User: The target is the anaerobic ribonucleoside-triphosphate reductase-activating protein from Bacillaceae.

Target sequence: MTALNVAGVYHDSISNGEGWRSVLFVSGCPHRCKGCHNPNTWQQEFGSPYNEEEVFEQLTDNELLDGVTFSGGEPFLYTETLLPLARKIKEKGLNIWVYTGYVWEELLEHAENDLCTHQFLETIDVLVDGRFEIQKKDPSLKFRGSRNQRIIDVKASIKEGVLIELEE

Starting nanobody, numbered sequentially like the target: EVQLVESGGGLVQPGGSLTLSCAASGFTFSTYFLAWYRQAPGKKRELVAYIRDNGYTKLMKSVKGRFTISRDNAKNSVYLQMNSLRAEDTAVYYCAAHRYSSIEPYWGQGTLVTVSS

Here is the predicted structure of the unmutated complex.
Amino acid sequence: MTALNVAGVYHDSISNGEGWRSVLFVSGCPHRCKGCHNPNTWQQEFGSPYNEEEVFEQLTDNELLDGVTFSGGEPFLYTETLLPLARKIKEKGLNIWVYTGYVWEELLEHAENDLCTHQFLETIDVLVDGRFEIQKKDPSLKFRGSRNQRIIDVKASIKEGVLIELEE
Amino acid sequence: EVQLVESGGGLVQPGGSLTLSCAASGFTFSTYFLAWYRQAPGKKRELVAYIRDNGYTKLMKSVKGRFTISRDNAKNSVYLQMNSLRAEDTAVYYCAAHRYSSIEPYWGQGTLVTVSS
């Protein structure tokens, strides 16, 4: 189990997914994208140690929330640790968005050989996949930094067996 | 310079009404989500209501049916209509402006609402 450090918990965000959201920023990112908005999160040691109960309370202490977003470094490094948190969030009736530097196809392949990744994907409502690419940067995009990234309806994509994108 | 200026607070009896106003300048008002927060003495600041750029609103359970949030993009203003006020509504009320491009909102200075018999 990889140790998870929390880079931050942000409240009342409308910039990290659709609706009114709390955001968990994890530390540790293997992608190290040029022009990354959060280069401190490349280092796994950045931030403070994860405590599930504490983080859950911080993320859900607002009755007006639509959902929770996992972002920061790379959330898919921590699927085993994040899975019970994600399940608690879903039990509260909140949707889950995840930002990842991996692409959907890579995550599906990994999930075939890793039960935690598979189960974590099943908790996700919307996935924003793909690395930030400075040469494709487009400030007019909502919820994405560059044109190569996709906003994916995870449940529909799993059900239909094909990638289904959401409109911005 | 960005400014959010609240007004309309004051002393009111239980069951009374007040309208809070927040006048904004220094940014493109129509593209922001606007919110009202409140902070009672000794308590954490809490989100009371918000209104999206498209007009969608959400209010906390304890004020739903009593408070209404609205916006006037032509006047760069957001309003909180507070009816059937109770003692527990006593707080400093803050206006905030949230945008897609930043996690940090702009904040107003606050306006005091006191509900007392």
């Amino acid at each position: 189990m990889t140790a998870l450090n929390v880079a931050g918990v942000y409240h009342d965000s409308i910039s990290n997914g659709e609706g009114w959201r709390s955001v968990l920023f994890v530390s540790g990112c293997p992608h190290r994208c040029k022009g990354c908005h959060n280069p401190n999160t490349w280092q796994q040691e950045f931030g403070s140690p994860y405590n599930e109960e504490e983080v859950f309370e911080q993320l859900t202490d607002n009755e007006l929330l639509d959902g929770v977003t996992f972002s920061g470094g790379e959330p898919f490094l921590y699927t085993e640790t994040l899975l019970p948190l994600a399940r608690k969030i879903k039990e509260k009736g909140l949707n889950i968005w995840v930002y990842t530097g991996y692409v959907w196809e890579e995550l599906l392949e990994h999930a075939e050989n890793d039960l935690c990744t598979h189960q974590f994907l099943e908790t996700i409502d919307v996935l924003v996949d793909g690395r930030f690419e400075i040469q494709k940067k487009d400030p007019s995009l909502k919820f994405r930094g560059s044109r190569n990234q996709r906003i994916i309806d995870v449940k529909a994509s799993i059900k239909e067996g094909v990638l289904i994108e959401l409109e911005e | 310079e960005v400014q959010l200026v609240e007004s309309g607070g004051g002393l009111v009896q239980p069951g009374g009404s007040l309208t809070l106003s927040c006048a904004a300048s220094g940014f493109t008002f129509s593209t922001y989500f606007l919110a009202w927060y409140r902070q009672a003495p000794g308590k954490k600041r809490e989100l009371v209501a918000y209104i999206r750029d498209n007009g969608y609103t959400k209010l906390m359970k304890s004020v739903k049916g009593r408070f209404t949030i609205s916006r006037d993009n032509a006047k760069n203003s957001v309003y909180l209509q507070m009816n059937s006020l109770r003692a527990e509504d006593t707080a400093v009320y803050y206006c905030a402006a949230h945008r897609y491009s930043s996690i940090e909102p702009y904040w107003g200075q606050g306006t005091l609402v006191t509900v007392s018999s």

Expert: All structures and outcomes here come from computation, not from measurement.

User: What does Y50D do to the binder?

Expert: Tyr50, in CDR2, lies against the target's Trp20 and Leu64 and hydrogen-bonds to its Asp66. With aspartate there, predicted binding is much weaker. No reliable pose emerges, but the swap probably both strips away the ring's packing and puts a negative charge beside Asp66.

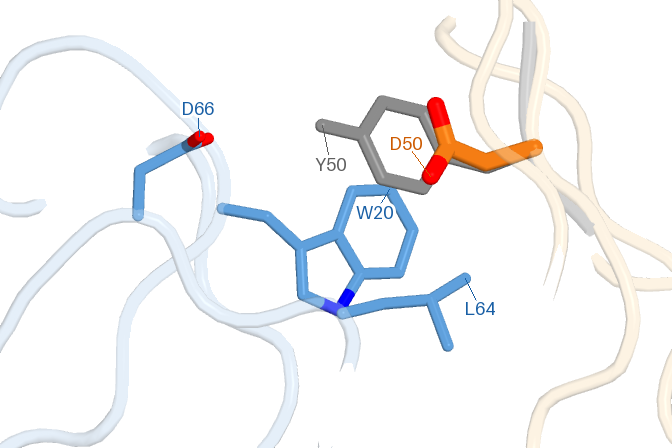
Y50D laid onto the earlier pose, with the old side chain gray, the new one orange and target residues Trp20, Leu64 and Asp66 blue. The close-ups each come from a single predicted structure, whose polar contacts are dashed; a bond that most other predictions lack is treated as absent in the text.

User: And the uncharged version, Y50N?

Expert: This replaces the same ring beside the target's Trp20, Leu64 and Asp66, and it is expected to hurt. Again the binder cannot be placed with confidence. The penalty is smaller than with aspartate, which suggests that charge is only part of the trouble and that a short side chain is itself a poor fit.

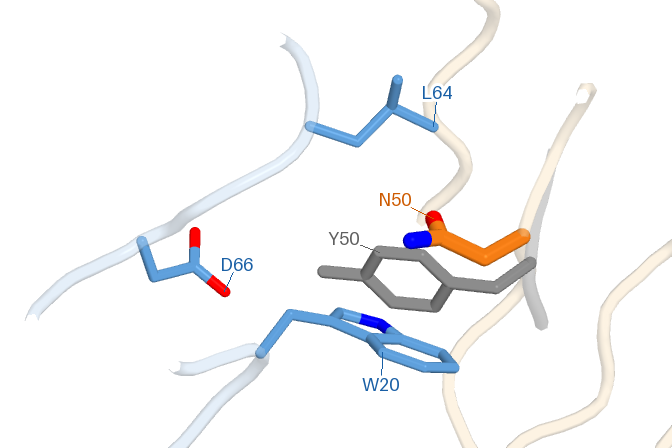
Y50N beside the target's Trp20, Leu64 and Asp66.

User: How about Y50W+K58L?

Expert: Along with Tyr50, this changes CDR2's Lys58, which touches the target's Leu64 and forms a salt bridge with Asp66. Predicted affinity is far lower than for the start. There is no trustworthy pose to inspect, though replacing two partners of Asp66 at once is a plausible cause.

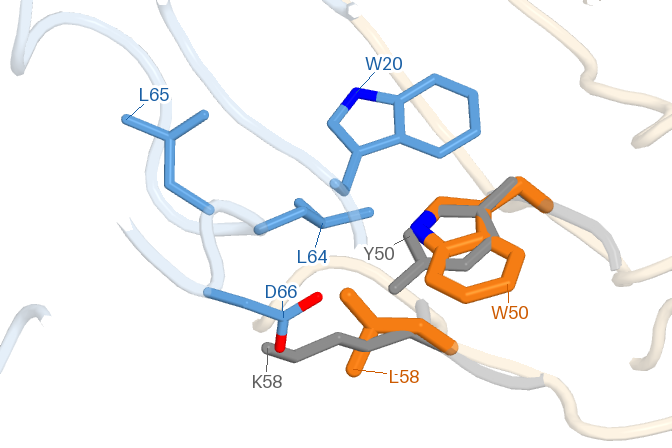
Y50W+K58L laid onto the earlier pose, with the target's Trp20, Leu64, Leu65 and Asp66.

User: What happens with A35G+R52Y?

Expert: Ala35 in CDR1 only grazes the target's Trp20, while Arg52 in CDR2 makes salt bridges to its Glu18 and Asp66. The pair is predicted to be deleterious.

Tyr52 hydrogen-bonds to the target backbone at Ile14 and Gly19 and rests against Ile14 and Phe143. The binder shifts: its Phe33 leaves Trp20 for Ser15, Lys142 and Phe143, its Tyr37 loses a hydrogen bond to Asp12, and its Leu47 comes off Leu64. Either swap could be responsible for the cost.

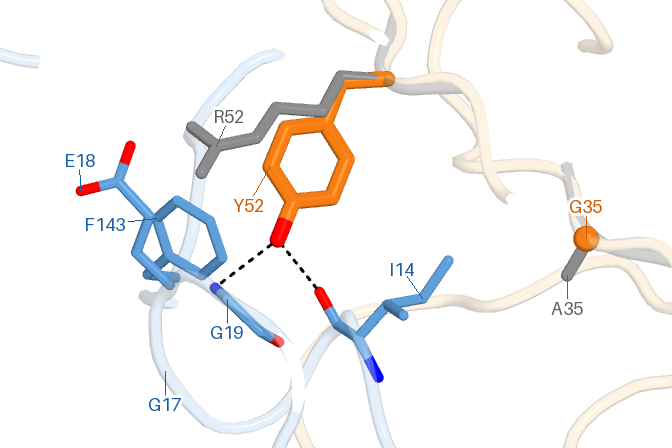
A35G+R52Y with the old binder laid onto the new pose, near the target's Ile14, Glu18, Gly19 and Phe143.

User: What about R52Y+I103L?

Expert: The same Arg52 swap now comes with a change to CDR3's Ile103, which contacts the target's Tyr10. This mutant is predicted to be neutral, so the start remains the running best.

The pose shifts in the same way, Tyr52 makes the same backbone bonds, and Leu103 reaches the target's Phe25 as well as Tyr10. The Arg52 salt bridges thus appear replaceable in this setting. Gly35 may have caused the previous loss, or Leu103 may offset a cost of Tyr52.

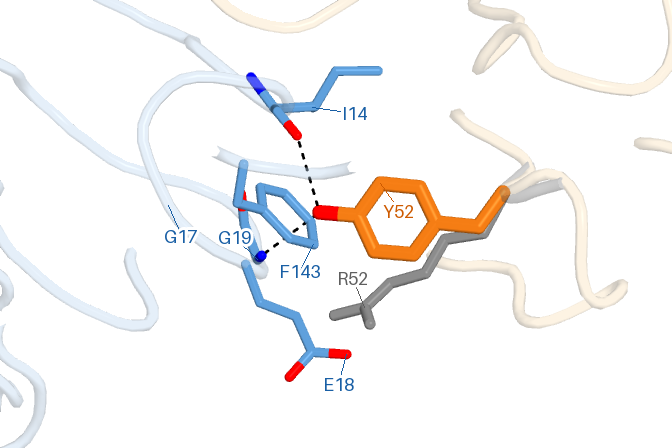
R52Y with the old binder laid onto the new pose, near the target's Ile14, Glu18, Gly19 and Phe143.

User: How does Y100A+I103P fare?

Expert: In CDR3, Tyr100 sits against the target's Ile14, Lys142 and Phe143, and Ile103 against its Tyr10. Predicted binding is about unchanged, and the swaps are not kept. Ala100 touches the target's Ser15, and Pro103 hardly reaches Tyr10. The contacts do not explain why losing so much packing costs so little.

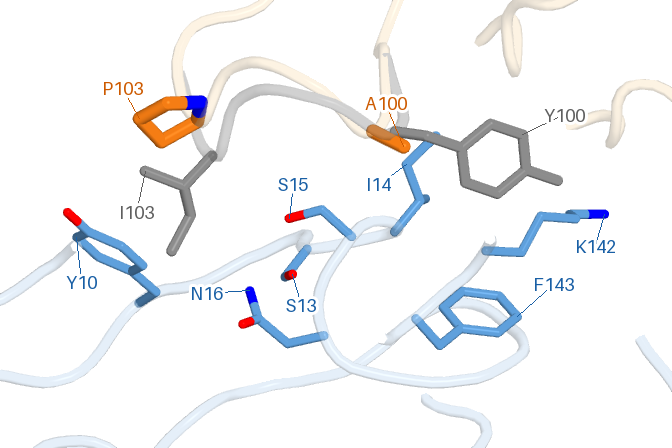
Y100A+I103P with target residues including Tyr10, Ile14, Ser15, Lys142 and Phe143.

User: And A35V+K58L?

Expert: The binder's Ala35 is at the fringe of the target's Trp20, and its Lys58 contacts Leu64 and pairs with Asp66. These swaps are expected to hurt badly, and they leave no dependable pose. Both mutants containing K58L fall far behind, which points to the lost salt bridge, although valine might also crowd position 35.

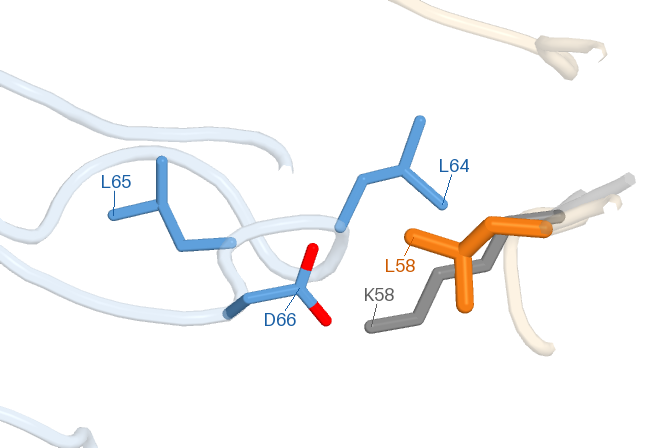
K58L beside the target's Leu64, Leu65 and Asp66.

User: What does Y50M+K58Y give?

Expert: Both original residues touch the target's Leu64 and bond to its Asp66, and Tyr50 also covers Trp20. Predicted affinity is much lower, and the binder's placement is uncertain. Methionine cannot donate a hydrogen bond and tyrosine has no positive charge, so hydrophobic bulk alone seems insufficient around this aspartate.

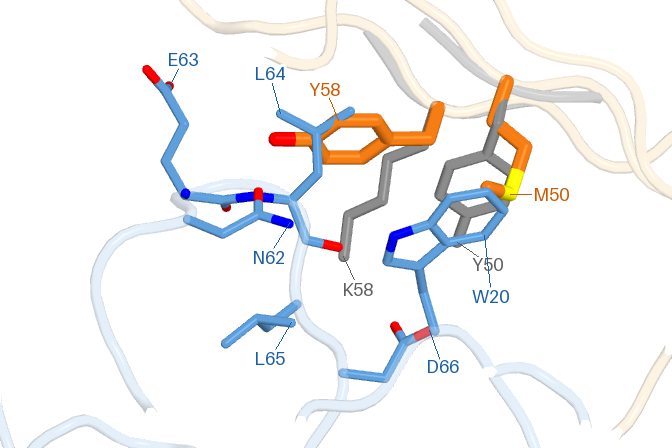
Y50M+K58Y laid onto the earlier pose, with target residues including Trp20, Leu64 and Asp66.

User: What about F33W?

Expert: Phe33, in CDR1, leans on the target's Ile14 and Trp20. Predicted binding is stronger with tryptophan, and this mutant becomes the running best. Trp33 keeps both contacts and adds the target's Gly19. Glycine has no side chain to shield its backbone, so the broader ring probably covers surface that phenylalanine leaves open. As the only swap, it can take the credit.

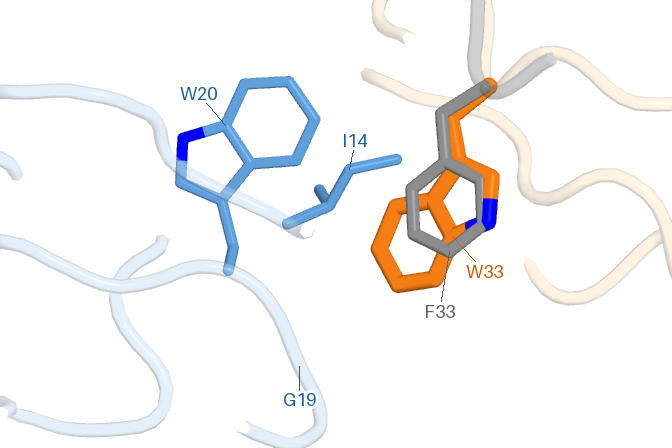
F33W with the target's Ile14, Gly19 and Trp20.

User: On that background, what does H98M+I103N do?

Expert: CDR3's His98 hydrogen-bonds to the backbone of the target's Asp12 and touches Ile14 and Trp20, while Ile103 meets Tyr10. The pair is predicted to be tolerated, with no real gain, and is not carried forward.

Met98 loses the hydrogen bond but lies against Asp12, Ile14 and Trp20. Asn103 stays on Tyr10 and bonds to the target's Ser15 and Asn16, and the binder's Ala35 settles against Trp20. The gains and losses may simply cancel.

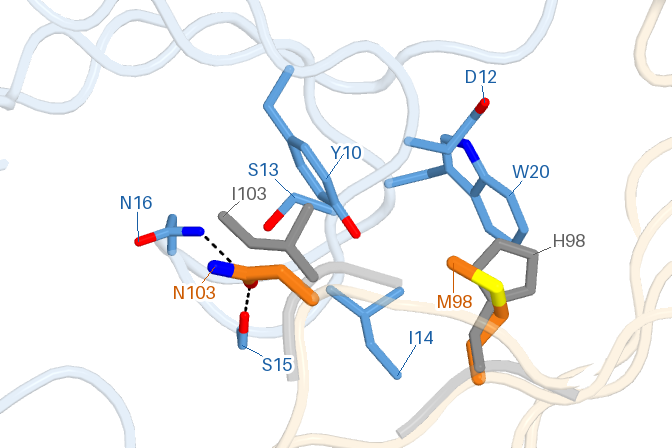
H98M+I103N with target residues including Tyr10, Asp12, Ile14, Ser15, Asn16 and Trp20.

User: How about Y100F+S102Y?

Expert: In the running best, Tyr100 contacts the target's Ser15, Lys142 and Phe143 and hydrogen-bonds to the backbone of Leu141 and Phe143. Nearby in CDR3, Ser102 just brushes Ser15. The mutant is predicted to be severely damaging.

Phe100 keeps the packing but lacks the hydroxyl for those bonds. Tyr102 reaches the target's His37, and the binder's His98 loses its bond to Asp12. Since an earlier mutant tolerates alanine at 100, the bulky Tyr102 may be displacing the loop, but neither swap is tested alone.

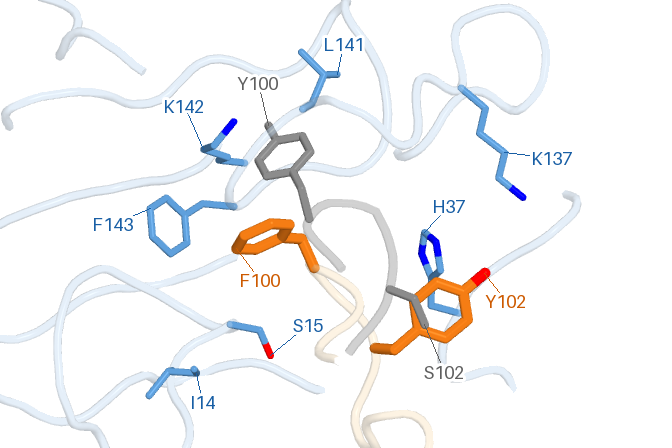
Y100F+S102Y with the old binder laid onto the new pose, near the target's Ser15, His37, Leu141, Lys142 and Phe143.

User: What happens with Y50R+R52N?

Expert: The binder's Tyr50 covers Trp20 and Leu64 and bonds to Asp66, and its Arg52 pairs with Glu18 and Asp66. Predicted affinity is lower than for the running best.

Arg50 preserves the packing, forms a salt bridge with Asp66 and bonds to the Leu64 backbone, while the binder's Lys58 loses its own bond to that backbone. Asn52 makes no lasting contact. Moving the arginine may fail to repay the loss of the ring and of the pairing with Glu18.

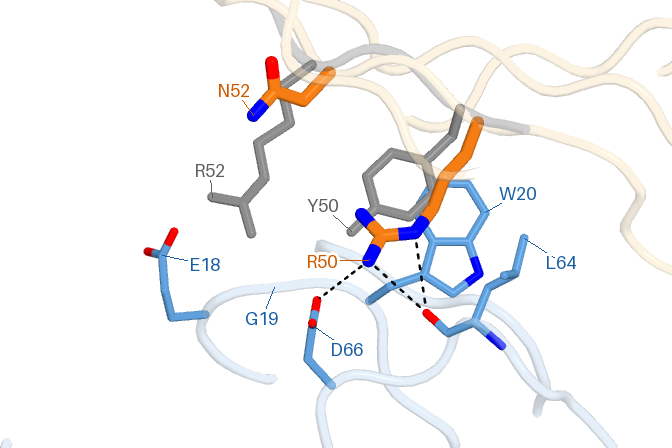
Y50R+R52N with the target's Glu18, Gly19, Trp20, Leu64 and Asp66.

User: And W33V+L59Q?

Expert: Trp33 spans the target's Ile14, Gly19 and Trp20, whereas CDR2's Leu59 scarcely meets its Leu64. Here predicted binding is weaker. Val33 no longer reaches Gly19, the binder's Tyr37 loses its bond to Asp12, and its Tyr50 slips off Leu64. Gln59 remains peripheral, so the smaller side chain at 33 is the likelier cause.

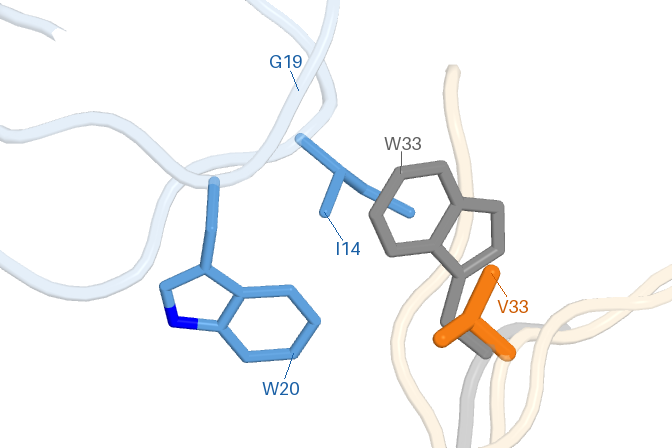
W33V with the target's Ile14, Gly19 and Trp20.

User: What does L59N+R99P do?

Expert: Both positions are at the margin, with Leu59 skimming the target's Leu64 and CDR3's Arg99 its Ile14 and Ser15. The pair is predicted to be beneficial and joins Trp33 in the running best.

The new residues have just as little contact, but the binder's Ser102 gains a backbone hydrogen bond to Ser15, and its Ile103 now touches Val23. Proline may reshape CDR3 so that its neighbours fit better, though a contribution from Asn59 cannot be excluded.

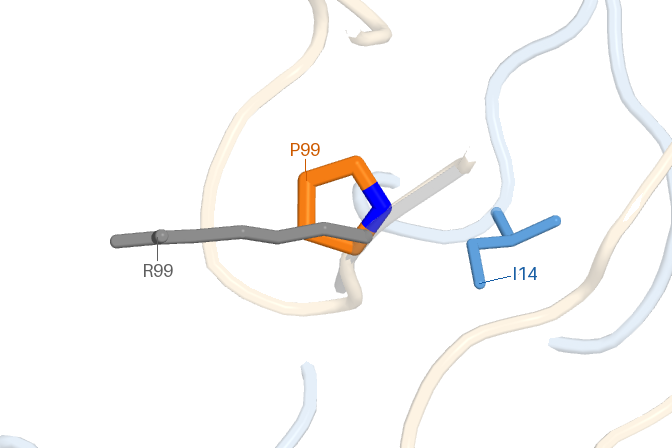
R99P beside the target's Ile14.

User: From there, what about P99S+I103M?

Expert: Pro99 has only glancing contact with the target's Ile14 and Ser15. Ile103 lies against its Tyr10, Ser13 and Val23 and has a backbone hydrogen bond to Ser15. Predicted affinity is higher, making this the running best.

Ser99 stays marginal, while Met103 sits among the target's Tyr10, Asn16 and Phe25. The backbone bonds from binder positions 102 and 103 to Ser15 disappear. Flexible methionine may fit the two aromatic rings well enough to outweigh that, but the swaps are not separated. Proline at 99 is evidently not required.

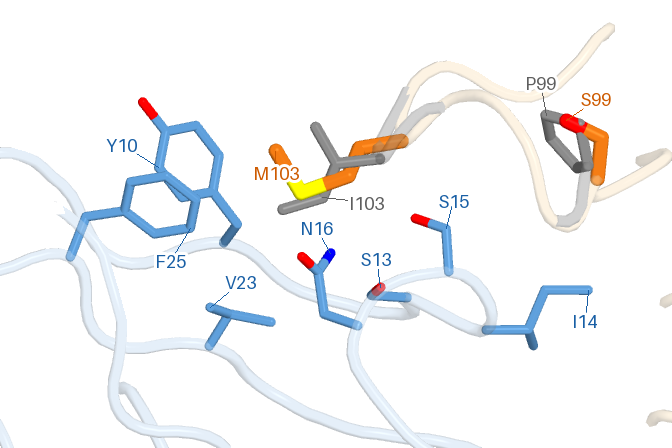
P99S+I103M with target residues including Tyr10, Ser13, Ser15, Asn16, Val23 and Phe25.

User: How does Y100D fare?

Expert: Tyr100 here rests on the target's Ile14, Lys142 and Phe143. The swap is expected to hurt and is not kept. Asp100 makes only faint contact with Ile14, Ser15 and Lys142, and forms no salt bridge with the lysine. Given the tolerated alanine mutant, lost packing may not be the whole cause, and a charge beside this partly hydrophobic patch could add to the cost.

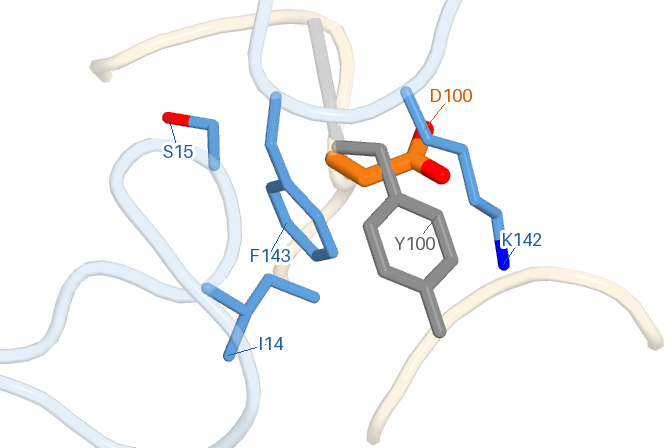
Y100D with the target's Ile14, Ser15, Lys142 and Phe143.

User: Which design is best overall?

Expert: It is the start plus F33W+L59N+R99S+I103M, with much stronger predicted binding and a confidently modelled interface.

Final sequence: EVQLVESGGGLVQPGGSLTLSCAASGFTFSTYWLAWYRQAPGKKRELVAYIRDNGYTKNMKSVKGRFTISRDNAKNSVYLQMNSLRAEDTAVYYCAAHSYSSMEPYWGQGTLVTVSS

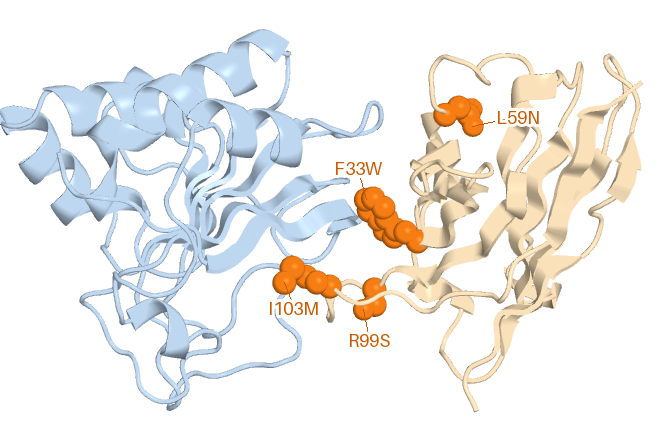
The whole final complex, with the target pale blue, the binder pale orange and side chains that differ from the start as orange spheres.

User: What does this target want from a binder?

Expert: The predictions favor a broad aromatic ring at binder position 33, with tryptophan covering the target's Ile14, Gly19 and Trp20. Around the target's Leu64 and Asp66, they favor side chains that combine packing with a hydrogen bond or positive charge, as Tyr50 and Lys58 do. The binder's Arg52 adds salt bridges but seems more replaceable, and its framework supports the site through Tyr37 on Asp12 and Leu47 on Trp20 and Leu64.

In CDR3, the favored design has His98 against Asp12, Ile14 and Trp20, Tyr100 against Lys142 and Phe143, and Met103 against Tyr10 and Phe25, although paired swaps suggest some latitude at all three binder positions.

The predictions argue against short polar residues at binder position 50 and aspartate at 100. With less certainty, since these swaps come in pairs, they also argue against removing Lys58, shrinking residue 33 or adding bulk at 102.